Nanobody design against a Zymoseptoria GRF-like zinc ribbon protein

An aspartate set between two cysteines marks the loop where the starting nanobody sits on its target, a GRF-like zinc ribbon domain-containing protein from Zymoseptoria. All structures and binding outcomes here are computed, not measured.

The target sequence, which may be one domain of the protein, is: MVSINLPAGPAEPNCSRCGAHNDDLTRLITKTSNRNGNAGRPYLKCLPCERFVTFDDRRGTSANHQPCDCEKPSRLQLAGKAKGRKLHFVCATGTCGFYTAKVNGEGDVAVIEEDLIGRLAGLLI

The starting nanobody is: EVQLVESGGGLVQAGGSLRLSCVASGIPISKFPMAWYRQPPGNERDWVATIRNERTMYADSVKGRFTVSRDNAKNTLYLQMNSLEPEDTATYYCWDRSSQIWGQGTLVTVSS

That aspartate is the target's D69, in a loop running from A63 to E71. The site also takes in a second target stretch, F98 to G107. Numbering is sequential along each chain and follows no antibody scheme. Substitutions are always in the binder, and each design is built on and compared with the best so far, called the working design.

The first design is R55K/R97K. R55 in CDR2 forms a salt bridge with the target's E71, while R97 in CDR3 forms one with the target's D69 and rests against its F98. With this pair, predicted binding worsens sharply. The binder cannot be placed reliably on the target. Lysine keeps both charges, so the shape of arginine may matter at one or both positions.

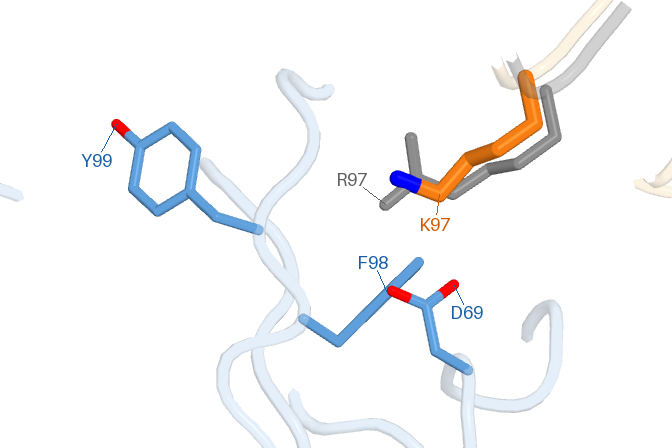
R97K near the target's D69, F98 and Y99, with the old side chain gray, the new one orange and target residues blue. In every panel, a dashed line is a polar contact in that particular model; some don't hold up in repeat predictions, and the text doesn't count them.

R55D/R97N replaces the same two salt-bridging arginines with an acid and a neutral amide. The change is predicted to hurt binding badly. No dependable complex emerges. Plausibly, aspartate repels the target's E71, and asparagine is too short and lacks the charge to pair with its D69.

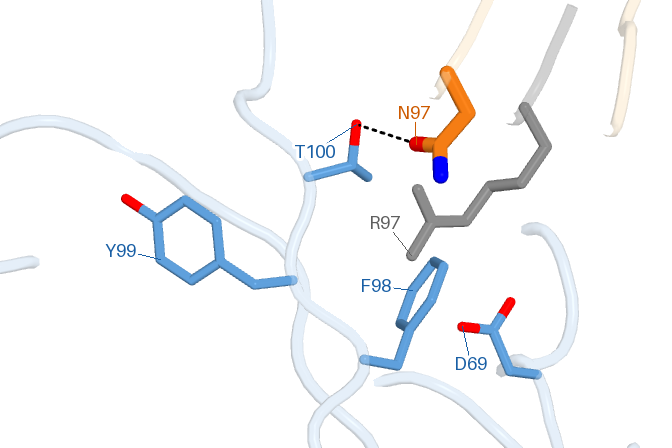
R97N with the target's D69, F98, Y99 and T100.

A59H/R97K enlarges a CDR2 alanine that lies against the target's N64 and again puts lysine opposite its D69. This variant loses much of its predicted affinity. Its position on the target is uncertain. Histidine may crowd N64, though R97K, shared with the first design, could equally be responsible.

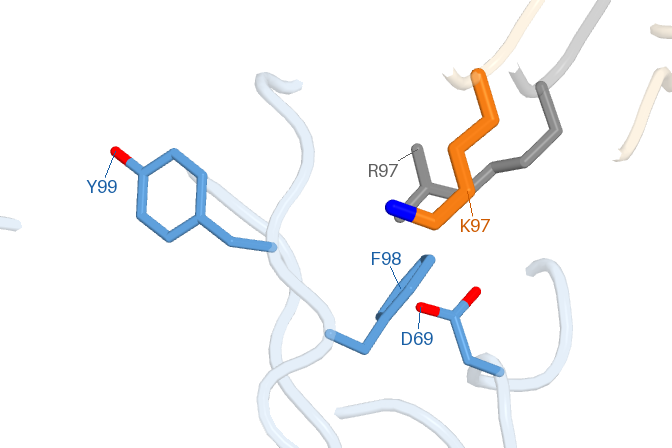
R97K beside the target's D69, F98 and Y99.

F32H/E54D alters one residue in CDR1 and one in CDR2, neither in steady contact with the target. Once it is introduced, the nanobody becomes a tighter binder in the prediction, and this is now the working design. The new residues also stay clear of the target, but the binder's R55 now lies against the target's E71 as well as pairing with its charge. The shorter acid next door may help position R55, although the two substitutions cannot be separated.

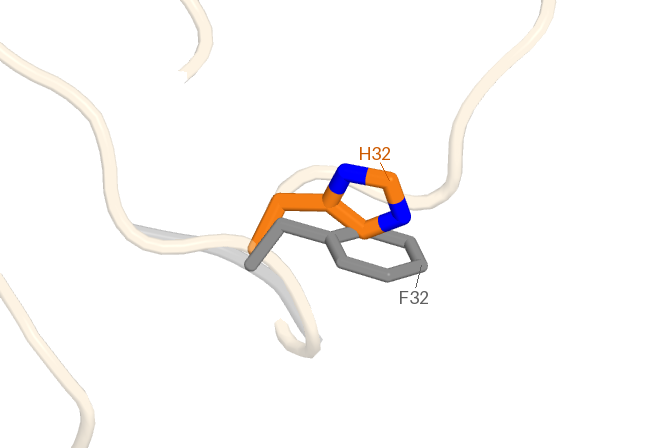
F32H, with no target residue near enough to draw.

M57L/R97K combines the lysine opposite the target's D69 with a change to a CDR2 methionine that lies across its P67 and E71. Here modelled binding worsens greatly. L57 keeps the methionine's contacts and K97 still bridges to D69, but it no longer touches the target's F98. The binder's R52 comes away from the target's E71, while its Y37 gains a hydrogen bond to the target's Q66. A salt bridge alone seems insufficient, perhaps because lysine lacks arginine's broad, flat hydrogen-bonding group.

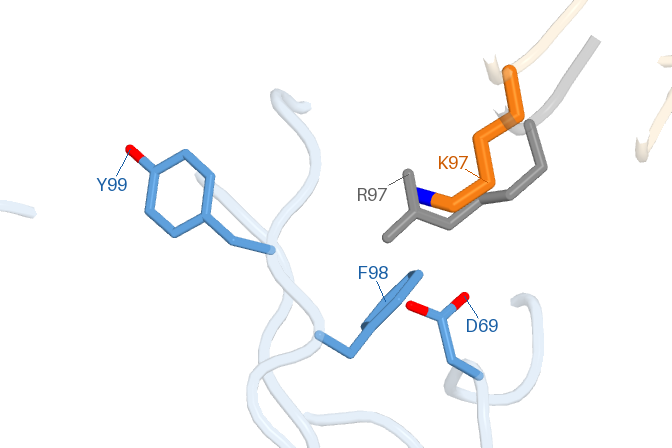
R97K shown against the target's D69, F98 and Y99.

M57K/W95N replaces that same methionine and a CDR3 tryptophan that only grazes the target's T100. The change does heavy damage to predicted binding. No reliable binding mode is found. A charged side chain may suit the target's P67 poorly despite the nearby acid, or the tryptophan may be needed to support CDR3.

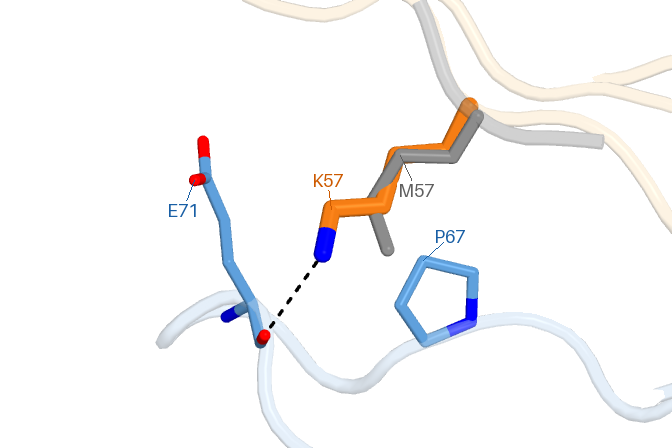
M57K with the target's P67 and E71.

S98D/S99T changes two CDR3 serines that follow R97 and have no lasting target contact. The variant gains predicted affinity and becomes the working design. Neither new residue settles against the target, although the binder's framework Y37 gains a hydrogen bond to the target's Q66. That bond also appears with M57L/R97K, so it does not guarantee a gain. An effect on CDR3 shape is possible, but the contacts do not establish it.

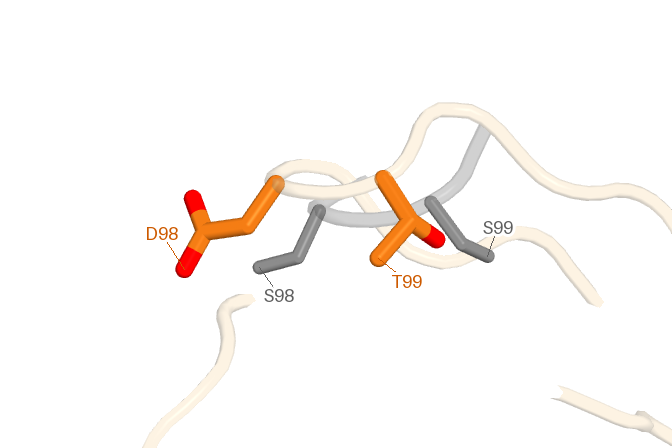
S98D and S99T, with no target residue within drawing range.

T50V/R52H lies in CDR2, where T50 touches the target's P67, and R52 lies along its D69 and E71 and forms a salt bridge with D69. With both introduced, the nanobody is predicted to be a weaker binder. V50 still touches P67, whereas H52 touches only D69, without the salt bridge. A shorter, mostly neutral histidine probably serves this acidic patch less well.

The rest of the interface shifts too. The binder's Q39 and R97 gain hydrogen bonds to the backbone of the target's N104 and G97, respectively, and its W95 meets the target's F98. Meanwhile, the binder's W47 loses contact with the target's N64, its D60 loses a backbone hydrogen bond to that residue, and its Q39 no longer nestles against the target's G105.

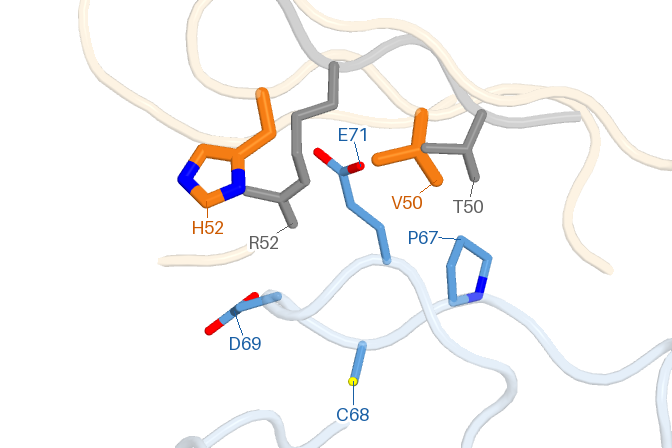
R52H and T50V with the target's P67, C68, D69 and E71.

R55K/R97V returns to the arginines paired with the target's E71 and D69. For this combination, computed binding falls steeply. The complex is too uncertain to show new contacts. Valine is short and nonpolar, so it would leave D69 without one of its charged partners.

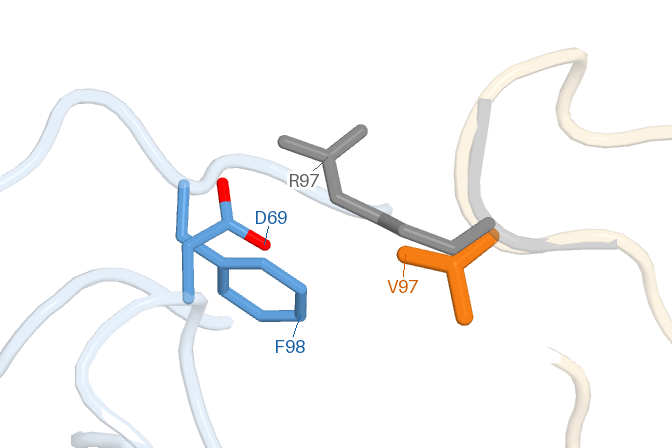
R97V laid onto the earlier design's pose, with the target's D69 and F98.

P28I/A59T changes a CDR1 proline with no steady target contact and the alanine that now just brushes the target's N64. The change helps predicted binding and is carried into the working design. I28 stays off the target, while T59 forms a hydrogen bond with N64. A small hydroxyl-bearing side chain suits an asparagine amide, making this the likelier source of the gain, though P28I may contribute.

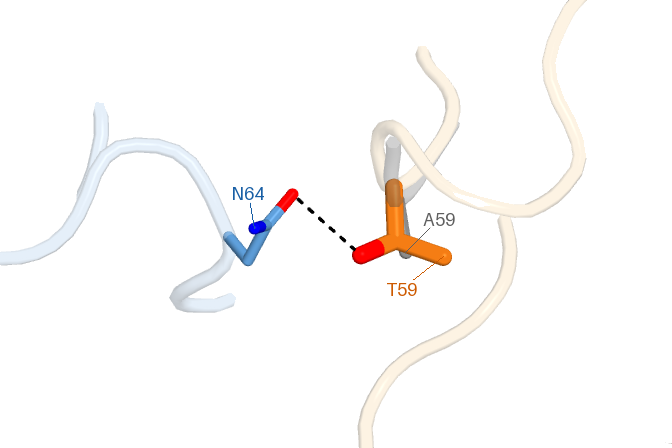
A59T next to the target's N64.

R52N/R97F replaces both arginines that bridge to the target's D69. This variant suffers a large loss of predicted affinity. It finds no well-defined place on the target. Phenylalanine could in principle stack with the target's F98, but neither new residue offsets the charge on D69.

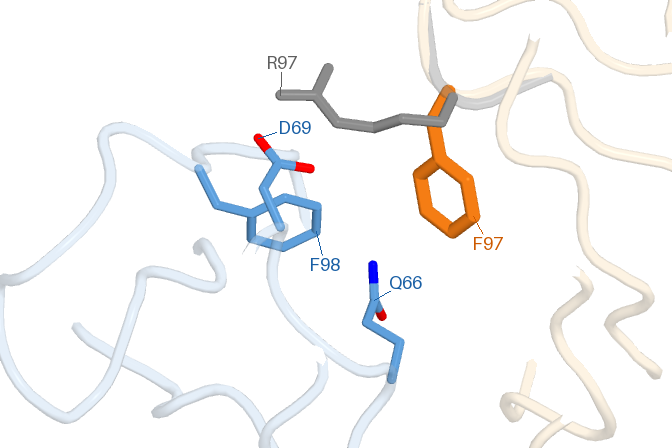
R97F overlaid on the earlier design's pose, with the target's Q66, D69 and F98.

R52E/M57R reverses the charge facing the target's D69 and E71 and puts arginine in place of the methionine over its P67. Once these are in, the nanobody is expected to bind far more weakly. The modelled arrangement is unreliable. E52 is probably repelled by the two acids, and a new arginine at 57 does not appear to compensate.

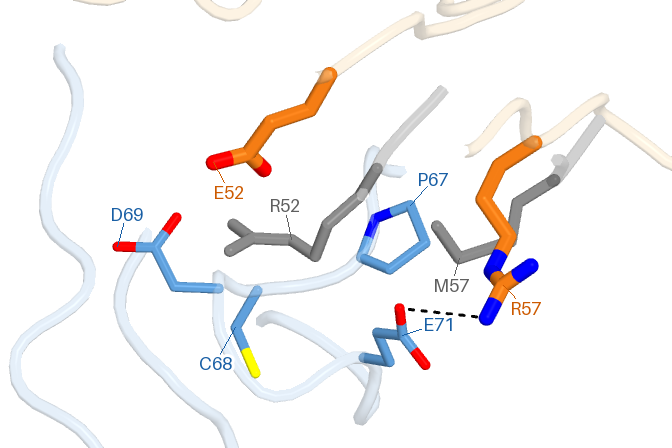
M57R and R52E with the target's P67, C68, D69 and E71.

R55Y/R97Y puts tyrosines at the positions that pair with the target's E71 and D69. The result is much worse predicted binding. No trustworthy complex forms. Tyrosine can donate a hydrogen bond to a carboxylate, but a rigid, uncharged ring seems a poor stand-in for arginine here.

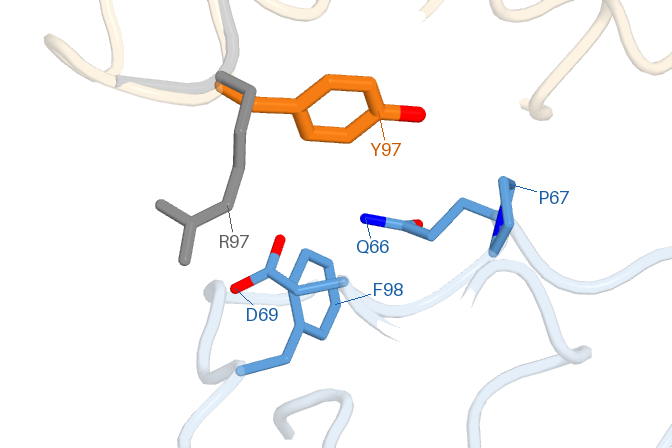
R97Y placed on the earlier design's pose, with the target's Q66, P67, D69 and F98.

T59S/R97L alters the threonine bonded to the target's N64 and the arginine spanning its D69 and F98. The change severely hurts modelled binding. The binder's placement is unresolved. Serine retains a hydroxyl, so suspicion falls mainly on leucine, which cannot pair with D69.

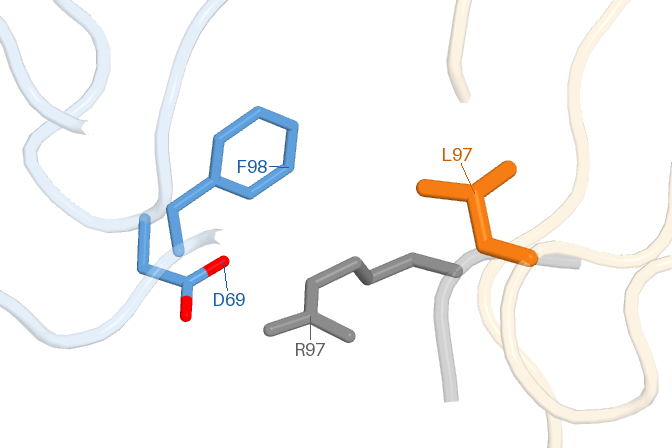
R97L with the target's D69 and F98.

T59L/R97K changes the same two positions, removing the hydroxyl that meets the target's N64 while keeping a positive charge at its D69. The variant has far lower predicted affinity. L59 touches N64 without a hydrogen bond, and K97 keeps both the D69 salt bridge and the contact with the target's F98. The binder's Y37, T50 and R52 no longer lie snugly against the target's Q66, P67 and E71, respectively. Either substitution may unseat the binder from this loop, and even a lysine with arginine's partners does not assure a good fit.

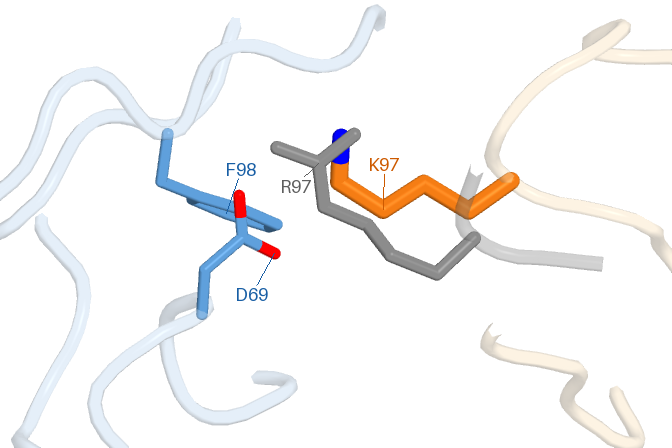
R97K between the target's D69 and F98.

R97L/Q100Y lies within CDR3. R97 meets the target's D69 and F98, while the binder's Q100 rests on the target's T100 and hydrogen bonds to it and to the backbone of its Y99. With these introduced, the nanobody becomes a much weaker binder in the prediction. No convincing complex is obtained. Tyrosine may be unable to reproduce the amide's bonds, but the loss of R97 could be explanation enough.

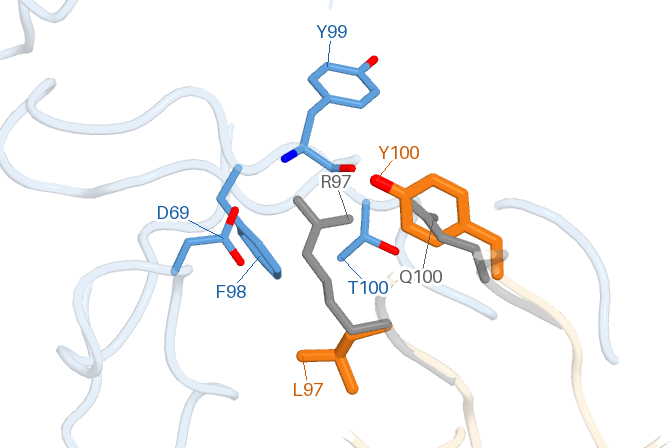
Q100Y and R97L laid onto the earlier design's pose, with the target's D69, F98, Y99 and T100.

R52G/R97Y again replaces both salt-bridge partners of the target's D69. Predicted binding worsens drastically. The binder has no settled position. Glycine leaves no side chain to cover the acidic patch and tyrosine brings no charge, which probably leaves D69 poorly matched.

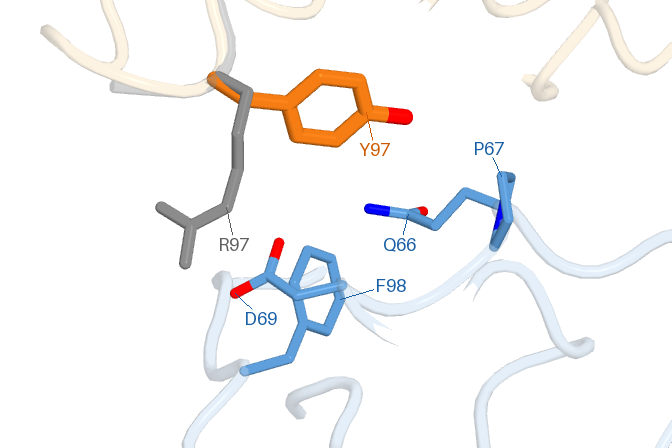
R97Y superimposed on the earlier design's pose, with the target's Q66, P67, D69 and F98.

The best design overall carries P28I/F32H/E54D/A59T/S98D/S99T. It has a confidently modelled interface and is predicted to bind far better than the starting nanobody.

Its sequence is: EVQLVESGGGLVQAGGSLRLSCVASGIIISKHPMAWYRQPPGNERDWVATIRNDRTMYTDSVKGRFTVSRDNAKNTLYLQMNSLEPEDTATYYCWDRDTQIWGQGTLVTVSS

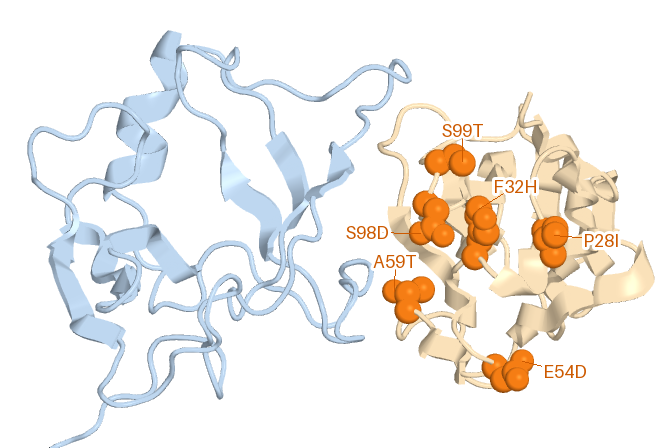
The whole final complex, with the target pale blue, the binder pale orange and side chains that differ from the start as orange spheres.

For this target, the predictions favor arginines facing the acidic loop: the binder's R52 and R97 on D69, and its R55 on E71. Every design that replaces one fares worse, even with lysine, though each also carries a second substitution. Beside them, the binder's M57 and T50 cover the target's P67 with uncharged side chains, and a small polar T59 bonds to the target's N64. The binder's Q100 offers an amide to the target's strand at Y99 and T100.

The framework, left unchanged throughout, supplies the rest. The binder's aromatic W47 lies along the target's N64 to P67, with Y37 bonding to the target's Q66 and D60 making a backbone bond to its N64. On the other stretch, the binder's E44 pairs with the target's K102, its R45 and W102 touch the target's V103, and its Q39 bonds to the backbone of the target's G105.

The predictions argue against acidic, short or purely hydrophobic replacements for the arginines, and against aromatic rings there. More tentatively, they disfavor a positive charge at binder position 57 and bulk at 59. The predicted gains come from keeping the central contacts and adjusting CDR positions at or beyond their edge.